The binder covers a surface made of several strands of the target, the loops around them and a short stretch of helix, where aromatic and aliphatic side chains lie among many charged ones. The target is a MSMEG_0567/Sll0786 family nitrogen starvation N-acetyltransferase from Miltoncostaea, and the binder is a 64-residue minibinder.

Target sequence: MGDRGAGAGVDVRVARSPEDVAAHHRVRREVFVAEQGIFEHDDRDAWDDHALKVVAEVDGRIVGAVRLYPLDEAGLWKGDRLAVLRDARRLRVGAPLVRFAVATAGGHGGTRMIALIQRRNVPFFGSLGWSAIGAESDFRGTTHQEMEIALAGAEPGFAPGGYAWAYGV

Starting binder sequence: MEEEIKILSPPYRLSDDYVSFVVFYDGKPHTVFADIEDLILEIKGKKYQAYEEDGKWFAELIEE

A model of the two together, with the target as the first chain:
């Protein structure tokens, strides 16, 4: 019965259908625009045209999102825009999203992933195997920590948690 | 010689007024913030102008 990934009952996948892509952006808007007020209207940027977008689904509803993309250094990837709808946070959707992003970047040939993490979330990322790199920084009164994780490797076909589809090649 | 600053990313929106870049220095990547209107990076007390050329991003030291 351990055939699901972390956060049993969570379906995590790259958003490929128009419906999944729309839902990915809806989750980000609900969190970063409506809830947190970091953006007034829209958290999109030009890199959404090329980034891998990930969604997490529970009970037929997409409730989580994360974005990942390679950087201009061989093997280095970055994740950002990790968002979980407020009413779904008790469902432990964050860990499956992060693990899936790590596995996906590794499956694309990545060797390292970095992310800028708010201080309050550093213990969570640490529990998933991420390590702090460098000094903390402040952005608009909130302290952040750059963190990194070594990727599982370049083995094609690795699927986090045994989900039904292979993530992108 | 001065430490080399290498921008590893395009600017990503962090808020309505700011972007971030991933910048390599001191042997590791860092996220550095810049005002979207001028794209000036401050790293270890020095200021750099971020600019794009042929789809890649660069940092040029601004003398104090």
């Amino acid at each position: 019965m351990g055939d699901r990934g972390a956060g049993a009952g969570v379906d995590v996948r790259v958003a490929r259908s128009p419906e999944d892509v729309a839902a990915h952006h809806r989750v980000r808007r609900e969190v970063f625009v409506a809830e947190q007020g970091i953006f007034e209207h829209d958290d999109r940027d030009a890199w959404d045209d090329h980034a891998l977008k990930v969604v997490a689904e529970v009970d037929g509803r997409i409730v989580g999102a994360v974005r990942l993309y390679p950087l201009d250094e061989a093997g280095l990837w970055k994740g950002d825009r990790l968002a979980v709808l407020r009413d779904a946070r008790r469902l432990r959707v964050g860990a499956p999203l992060v693990r899936f992003a790590v596995a996906t970047a590794g499956g694309h040939g990545g060797t390292r992933m970095i992310a800028l993490i708010q201080r309050r979330n550093v213990p969570f990322f640490g529990s998933l195997g991420w390590s702090a790199i460098g000094a903390e920084s402040d952005f608009r009164g909130t302290t952040h920590q750059e963190m990194e994780i070594a990727l599982a490797g370049a083995e094609p076909g690795f699927a986090p948690g045994g989900y039904a589809w292979a993530y992108g090649v | 010689m001065e430490e080399e600053i290498k921008i590893l990313s395009p600017p990503y929106r962090l808020s309505d007024d700011y972007v971030s870049f991933v910048v390599f220095y001191d042997g590791k990547p860092h996220t550095v913030f810049a005002d979207i209107e001028d794209l000036i990076l401050e790293i270890k007390g020095k200021k750099y102008q971020a600019y794009e050329e042929d789809g890649k991003w660069f940092a040029e030291l601004i003398e104090e």

Structures and outcomes alike are computed rather than measured, each effect coming from a comparison of predicted interfaces. Every variant is made from the best design so far and judged against it, and all swaps are in the binder.

The first variant, p.Leu8Phe, is less likely to bind, by the model. Leu8 lies in a loop, pairing its backbone with the target's Asp72 and resting against Glu73. With phenylalanine the binder cannot be placed reliably, so the cause is uncertain, though the ring may fit this spot poorly.

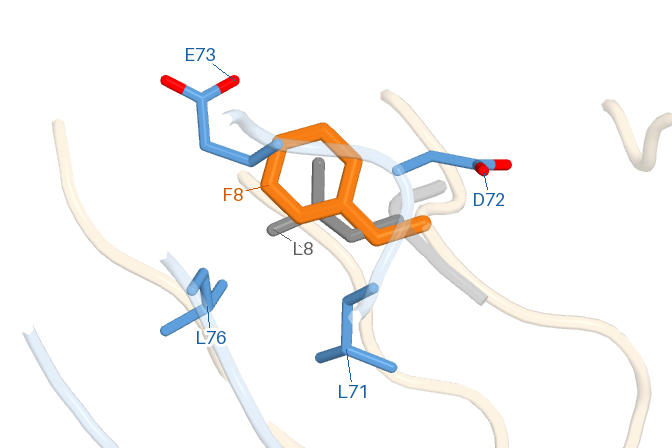
The p.Leu8Phe swap beside target Leu71, Asp72, Glu73 and Leu76, with the old side chain gray, the new one orange and target residues blue. In every panel, a dashed line is a polar contact in that particular model; the description keeps to bonds found in a majority of the models.

With p.Thr31Tyr, predicted binding becomes far less likely. Thr31, in the third strand, touches the target's Leu116 and hydrogen-bonds to Glu146 through both backbone and side chain. The variant yields no trustworthy arrangement, plausibly because tyrosine is too long for a position held so close to the target.

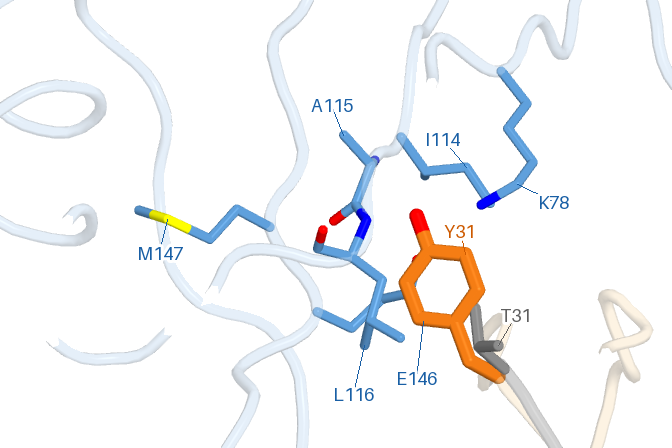
The p.Thr31Tyr swap, laid onto the earlier pose, near target Ile114, Leu116 and Glu146.

The model rates p.Pro10Lys more likely to bind, and it is carried forward. Proline in this loop only leans on the target's Trp47, whereas lysine also reaches Ala46 and makes a backbone hydrogen bond to Trp47. Replacing proline frees a backbone amide and relaxes the chain, which may let the loop settle against the helix.

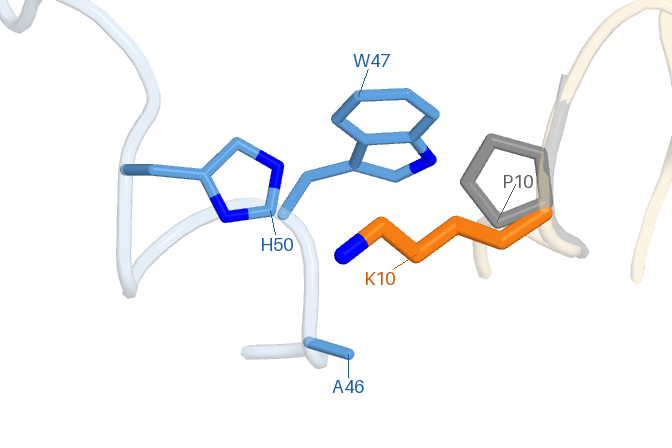
The p.Pro10Lys swap with target Ala46, Trp47 and His50.

For p.Ser15Trp, the model finds binding less likely. Ser15, in the first strand, only grazes the target's Ile38, Phe39 and Phe139. Tryptophan lies against Ile38 and Phe139, and the binder's Asp16 gains contact with Glu40, but the binder's Leu14 loses Phe139. The large ring seems to displace a useful neighbour.

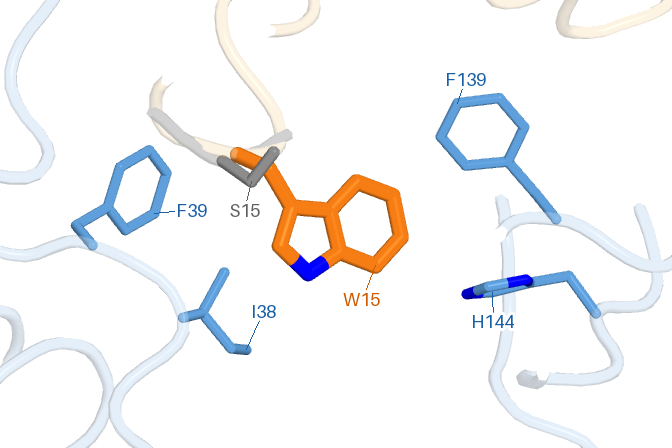
The p.Ser15Trp swap among target Ile38, Phe39, Phe139 and His144.

The variant p.Val22Ala is far less likely to bind, by the model. From the second strand, valine nestles among the target's Leu71, Lys78 and Ile114, while alanine scarcely reaches Leu71. New contacts elsewhere, from binder Ser9 to target Trp47 and binder Asp16 to target Glu40, do not make up for what is probably a gap in the nonpolar packing.

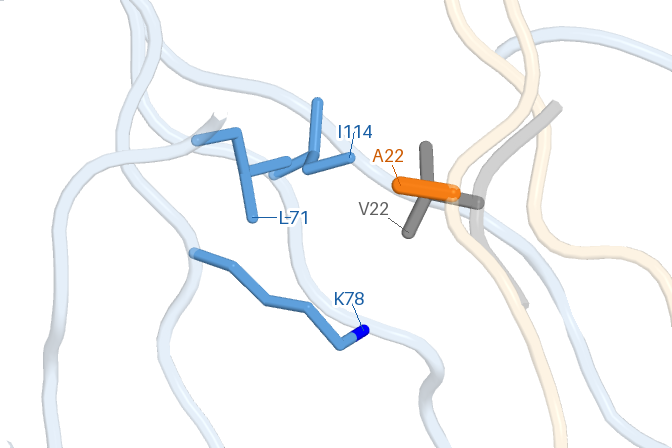
The p.Val22Ala swap facing target Leu71, Lys78 and Ile114.

Next, p.Phe33Leu lowers the modelled likelihood of binding. Phe33, in the third strand, spans the target's Leu116 and Phe139, and leucine keeps only Phe139. Being hydrophobic is apparently not enough here without the reach of the ring.

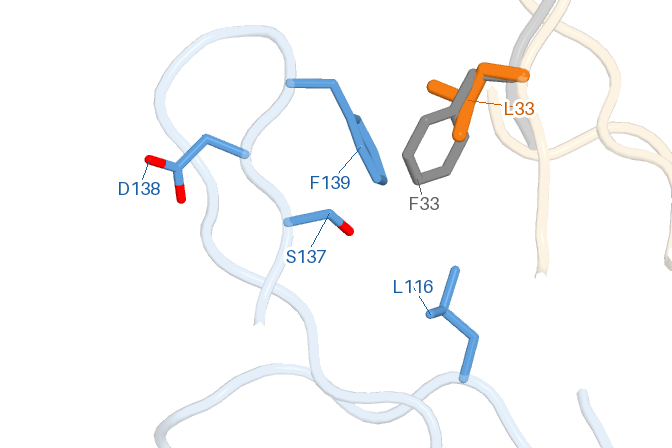
The p.Phe33Leu swap near target Leu116 and Phe139.

Binding is predicted to be less likely with p.Leu14Glu. In the first strand, leucine touches the target's Phe139 and Val169, and glutamate retains only Phe139. The binder's Tyr12 trades a hydrogen bond to Lys78 for contact with Tyr69, and its Pro11 gains a backbone bond to Trp47. A likely cost is the placement of a carboxylate against a nonpolar patch.

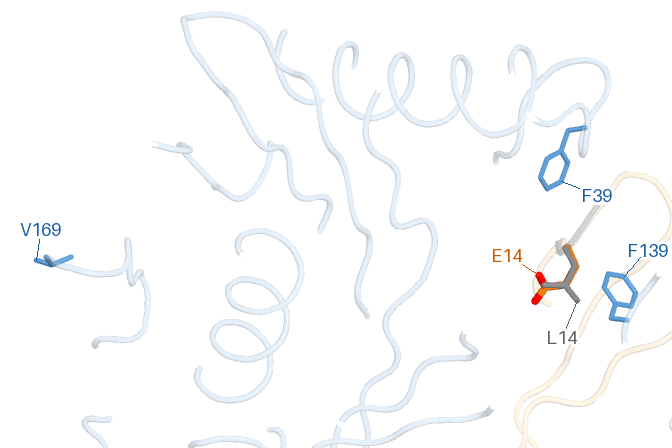
The p.Leu14Glu swap with target Phe39, Phe139 and Val169.

By the model, p.Ser9Gln is much less likely to bind. The loop residue Ser9 merely brushes the target's Trp47 and Leu71, and the glutamine variant has no dependable placement. Such faint contacts do not explain the loss, although serine may be valuable simply for taking up little room.

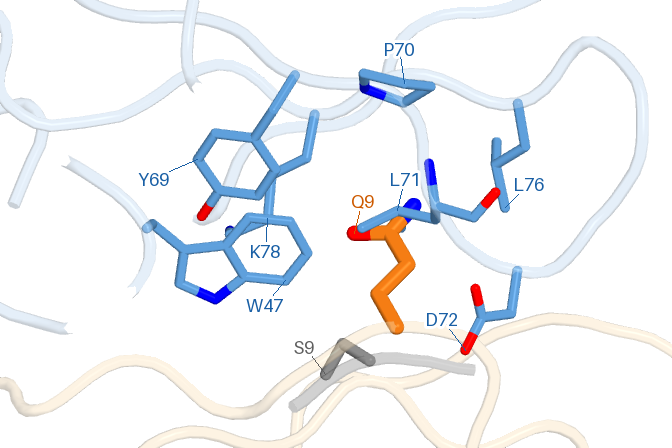
The p.Ser9Gln swap, laid onto the earlier pose, near target Trp47, Tyr69 and Leu71.

The swap p.Thr31Ser raises the predicted likelihood of binding and joins the best design so far. Serine keeps threonine's contact with the target's Leu116 and its backbone and side-chain hydrogen bonds to Glu146, so the contacts do not account for the gain. Together with the tyrosine result, it suggests a cramped site that suits a small hydroxyl side chain.

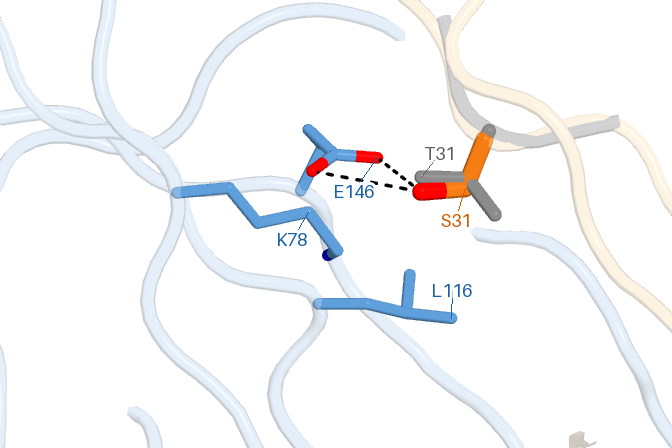
The p.Thr31Ser swap beside target Lys78, Leu116 and Glu146.

With p.Lys56Tyr, the design is less likely to bind, by the model. Lys56, in the sixth strand, forms a salt bridge with the target's Asp72, which tyrosine hardly touches. The binder's Pro11 gains a backbone bond to Trp47, but the lost charge pair appears to matter more.

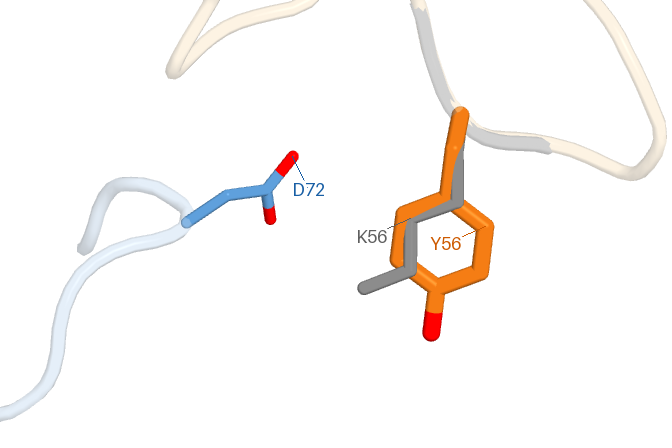
The p.Lys56Tyr swap opposite target Asp72.

The model judges p.Leu14Tyr more likely to bind, so this swap is kept. Tyrosine preserves leucine's contact with the target's Phe139 and extends to His144, which it both lies against and hydrogen-bonds. The binder's Tyr18 also gains a hydrogen bond to Arg140. An aromatic ring probably covers this patch better than either leucine or glutamate.

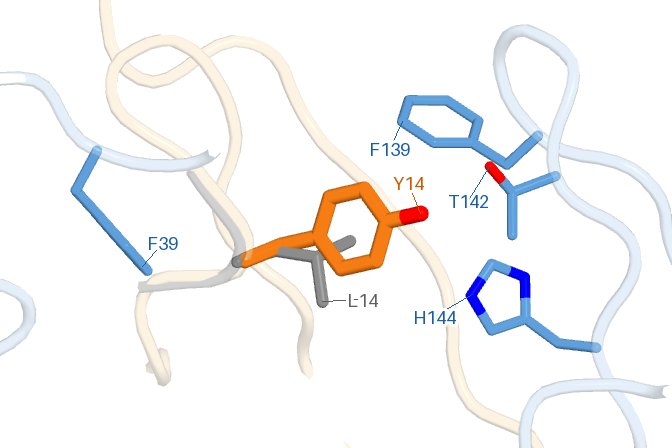
The p.Leu14Tyr swap with target Phe39, Phe139, Thr142 and His144.

The modelled chance of binding falls sharply with p.Phe33Arg. Phenylalanine bridges the target's Leu116 and Phe139, whereas the arginine variant cannot be positioned with any certainty. A flexible, charged side chain is presumably an even poorer partner than leucine for these nonpolar residues.

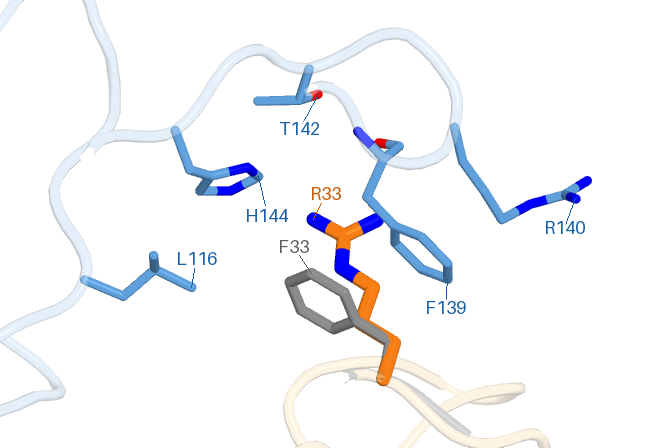
The p.Phe33Arg swap, laid onto the earlier pose, near target Leu116, Phe139 and Arg140.

The variant p.Arg13Phe comes out less likely to bind in the model. From the first strand, Arg13 lies along the target's Phe39 and Asp45, and its own backbone bonds to Asp45 and Arg81. Phenylalanine keeps all this but loses the side-chain hydrogen bonds to the backbone of Asp42 and Arg44. This acidic loop appears to prefer a positively charged donor.

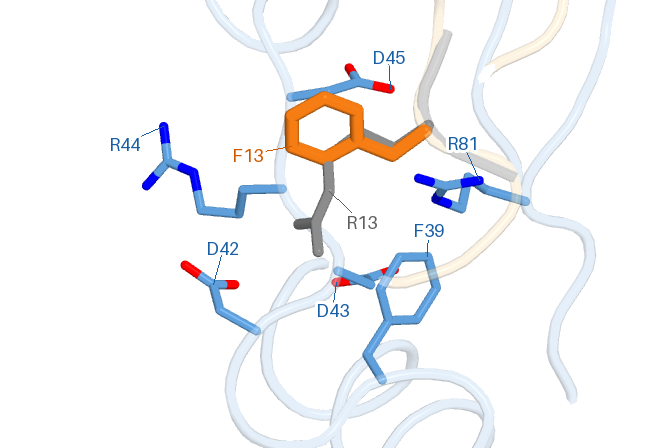
The p.Arg13Phe swap against target Phe39, Asp42, Arg44, Asp45 and Arg81.

For p.Tyr12Ile, predicted binding is more likely, and the variant becomes the best design so far. Tyrosine in the first strand rests on the target's Lys78, while isoleucine meets both Lys78 and Trp47. Salt bridges also appear from binder Arg13 to target Asp42 and from binder Lys56 to target Asp72. The compact, branched side chain suits a strand and may seat the whole binder better.

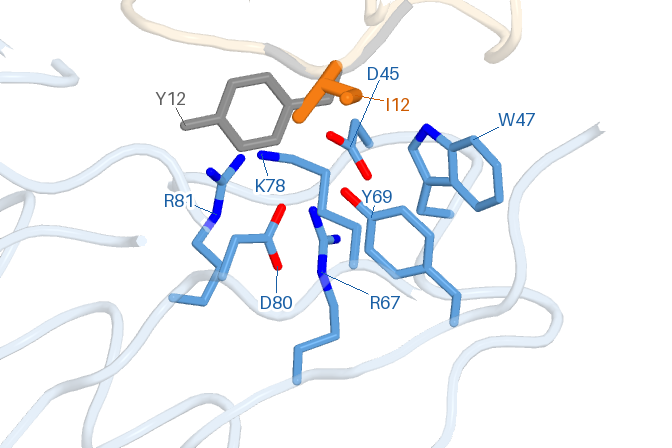
The p.Tyr12Ile swap near target Trp47, Tyr69 and Lys78.

The swap p.Asp16Glu leaves the design about as likely to bind, by the model, and is not kept. In this loop, glutamate gives up contact with the target's Phe39, touches Glu40 and pairs its backbone with Ile38. Both acids hydrogen-bond to the backbone of Glu40 and sit near its negative charge, so the longer side chain seems only to exchange comparable contacts.

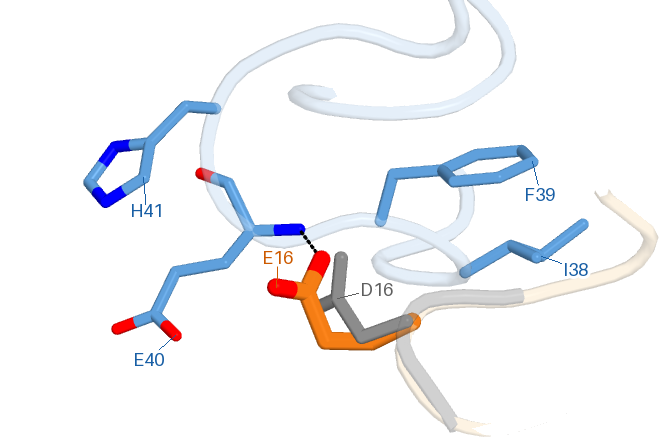
The p.Asp16Glu swap with target Ile38, Phe39 and Glu40.

With p.Tyr14Trp, the predicted likelihood of binding is essentially unchanged, and tyrosine stays. Tryptophan still covers the target's Phe139 and His144 and adds Leu116, but loses the hydrogen bond to His144. That bond is therefore probably dispensable when a larger ring supplies more contact.

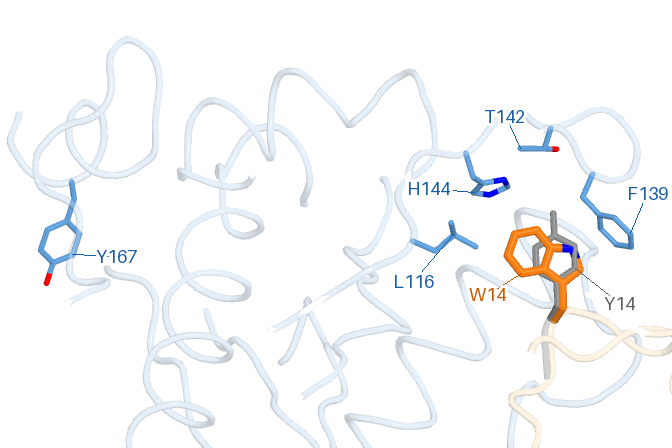
The p.Tyr14Trp swap among target Leu116, Phe139 and His144.

The model sees no real difference in the chance of binding for p.Lys10Ala, so lysine remains. Alanine loses lysine's contact with the target's Ala46 and the hydrogen bond to its backbone, yet still touches Trp47 and makes the backbone bond to it. The earlier gain thus probably came from removing proline rather than from adding a charge.

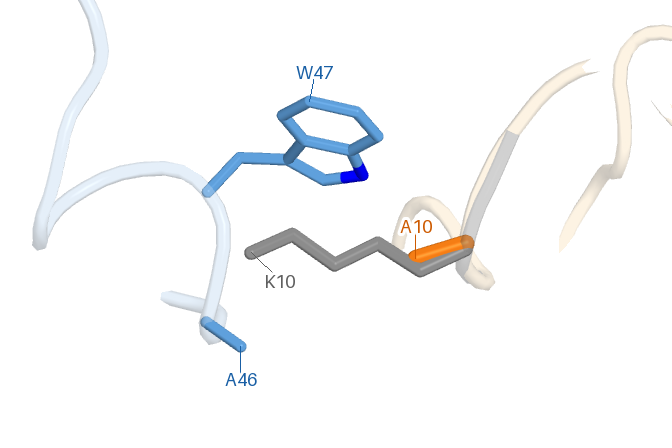
The p.Lys10Ala swap beside target Ala46 and Trp47.

The variant p.Tyr18Trp is about equally likely to bind, by the model, and is set aside. Either ring, projecting from the second strand, lies against the target's Phe139 and Arg140. Only tyrosine hydrogen-bonds to Arg140, which suggests that aromatic contact is the main contribution.

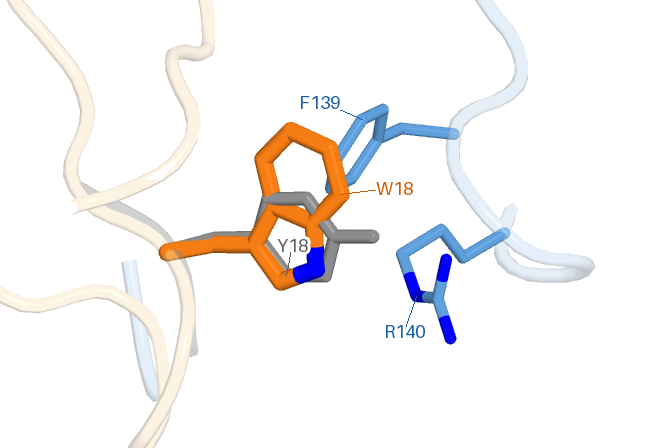
The p.Tyr18Trp swap with target Phe139 and Arg140.

For p.Arg13Lys, the modelled likelihood of binding holds level, and arginine is retained. Lysine loses the salt bridge with the target's Asp42 and the bond to the Arg44 backbone. It still donates to the Asp42 backbone, lies along Phe39 and Asp45, and keeps its backbone bonds to Asp45 and Arg81. Since phenylalanine fared worse, a long cationic donor seems to be what counts.

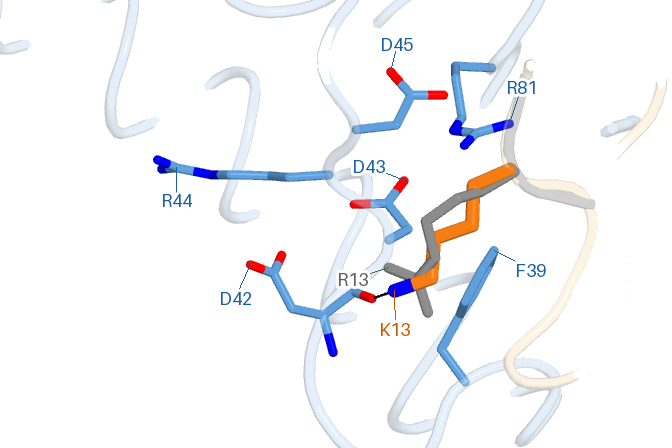
The p.Arg13Lys swap against target Phe39, Asp42, Arg44, Asp45 and Arg81.

The best design overall is p.Pro10Lys + p.Tyr12Ile + p.Leu14Tyr + p.Thr31Ser. By the model it is far more likely to bind than the starting design, and its interface is predicted with confidence.

Final binder sequence: MEEEIKILSKPIRYSDDYVSFVVFYDGKPHSVFADIEDLILEIKGKKYQAYEEDGKWFAELIEE

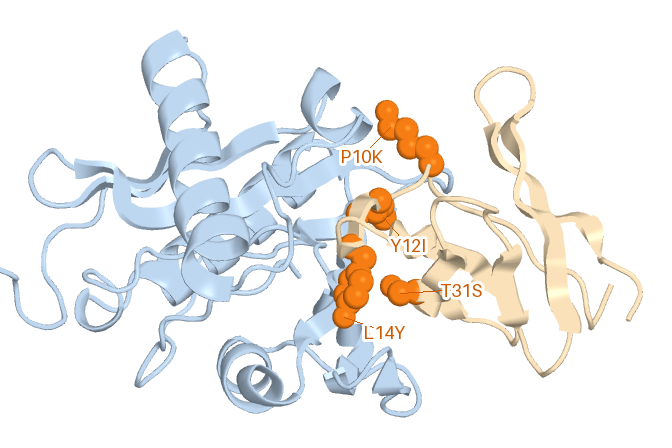
The whole final complex, with the target pale blue, the binder pale orange and the side chains that differ from the start as orange spheres.

For this target, the predictions favor aromatic residues at binder positions 14, 18 and 33 around the target's Phe139, with tyrosine or tryptophan at 14 and 18 and phenylalanine at 33. They also favor branched nonpolar side chains, with valine at 22 filling the space by the target's Leu71, Lys78 and Ile114, and isoleucine at 12 meeting Trp47 and Lys78. The target's acidic loops are best matched by arginine or lysine at 13, facing Asp42 to Asp45, and by lysine at 56, facing Asp72. Position 31 does best with serine bonded to the target's Glu146, and position 10 with a residue such as lysine or alanine whose backbone can bond to Trp47. Aspartate and glutamate serve equally at 16.

The predictions count against bulkier replacements at binder positions 8, 9, 15 and 31, smaller ones at 22 and 33, and proline at 10. They also discourage charged residues against the target's Phe139 patch at 14 or 33, and aromatic rings in place of the positive charges at 13 and 56.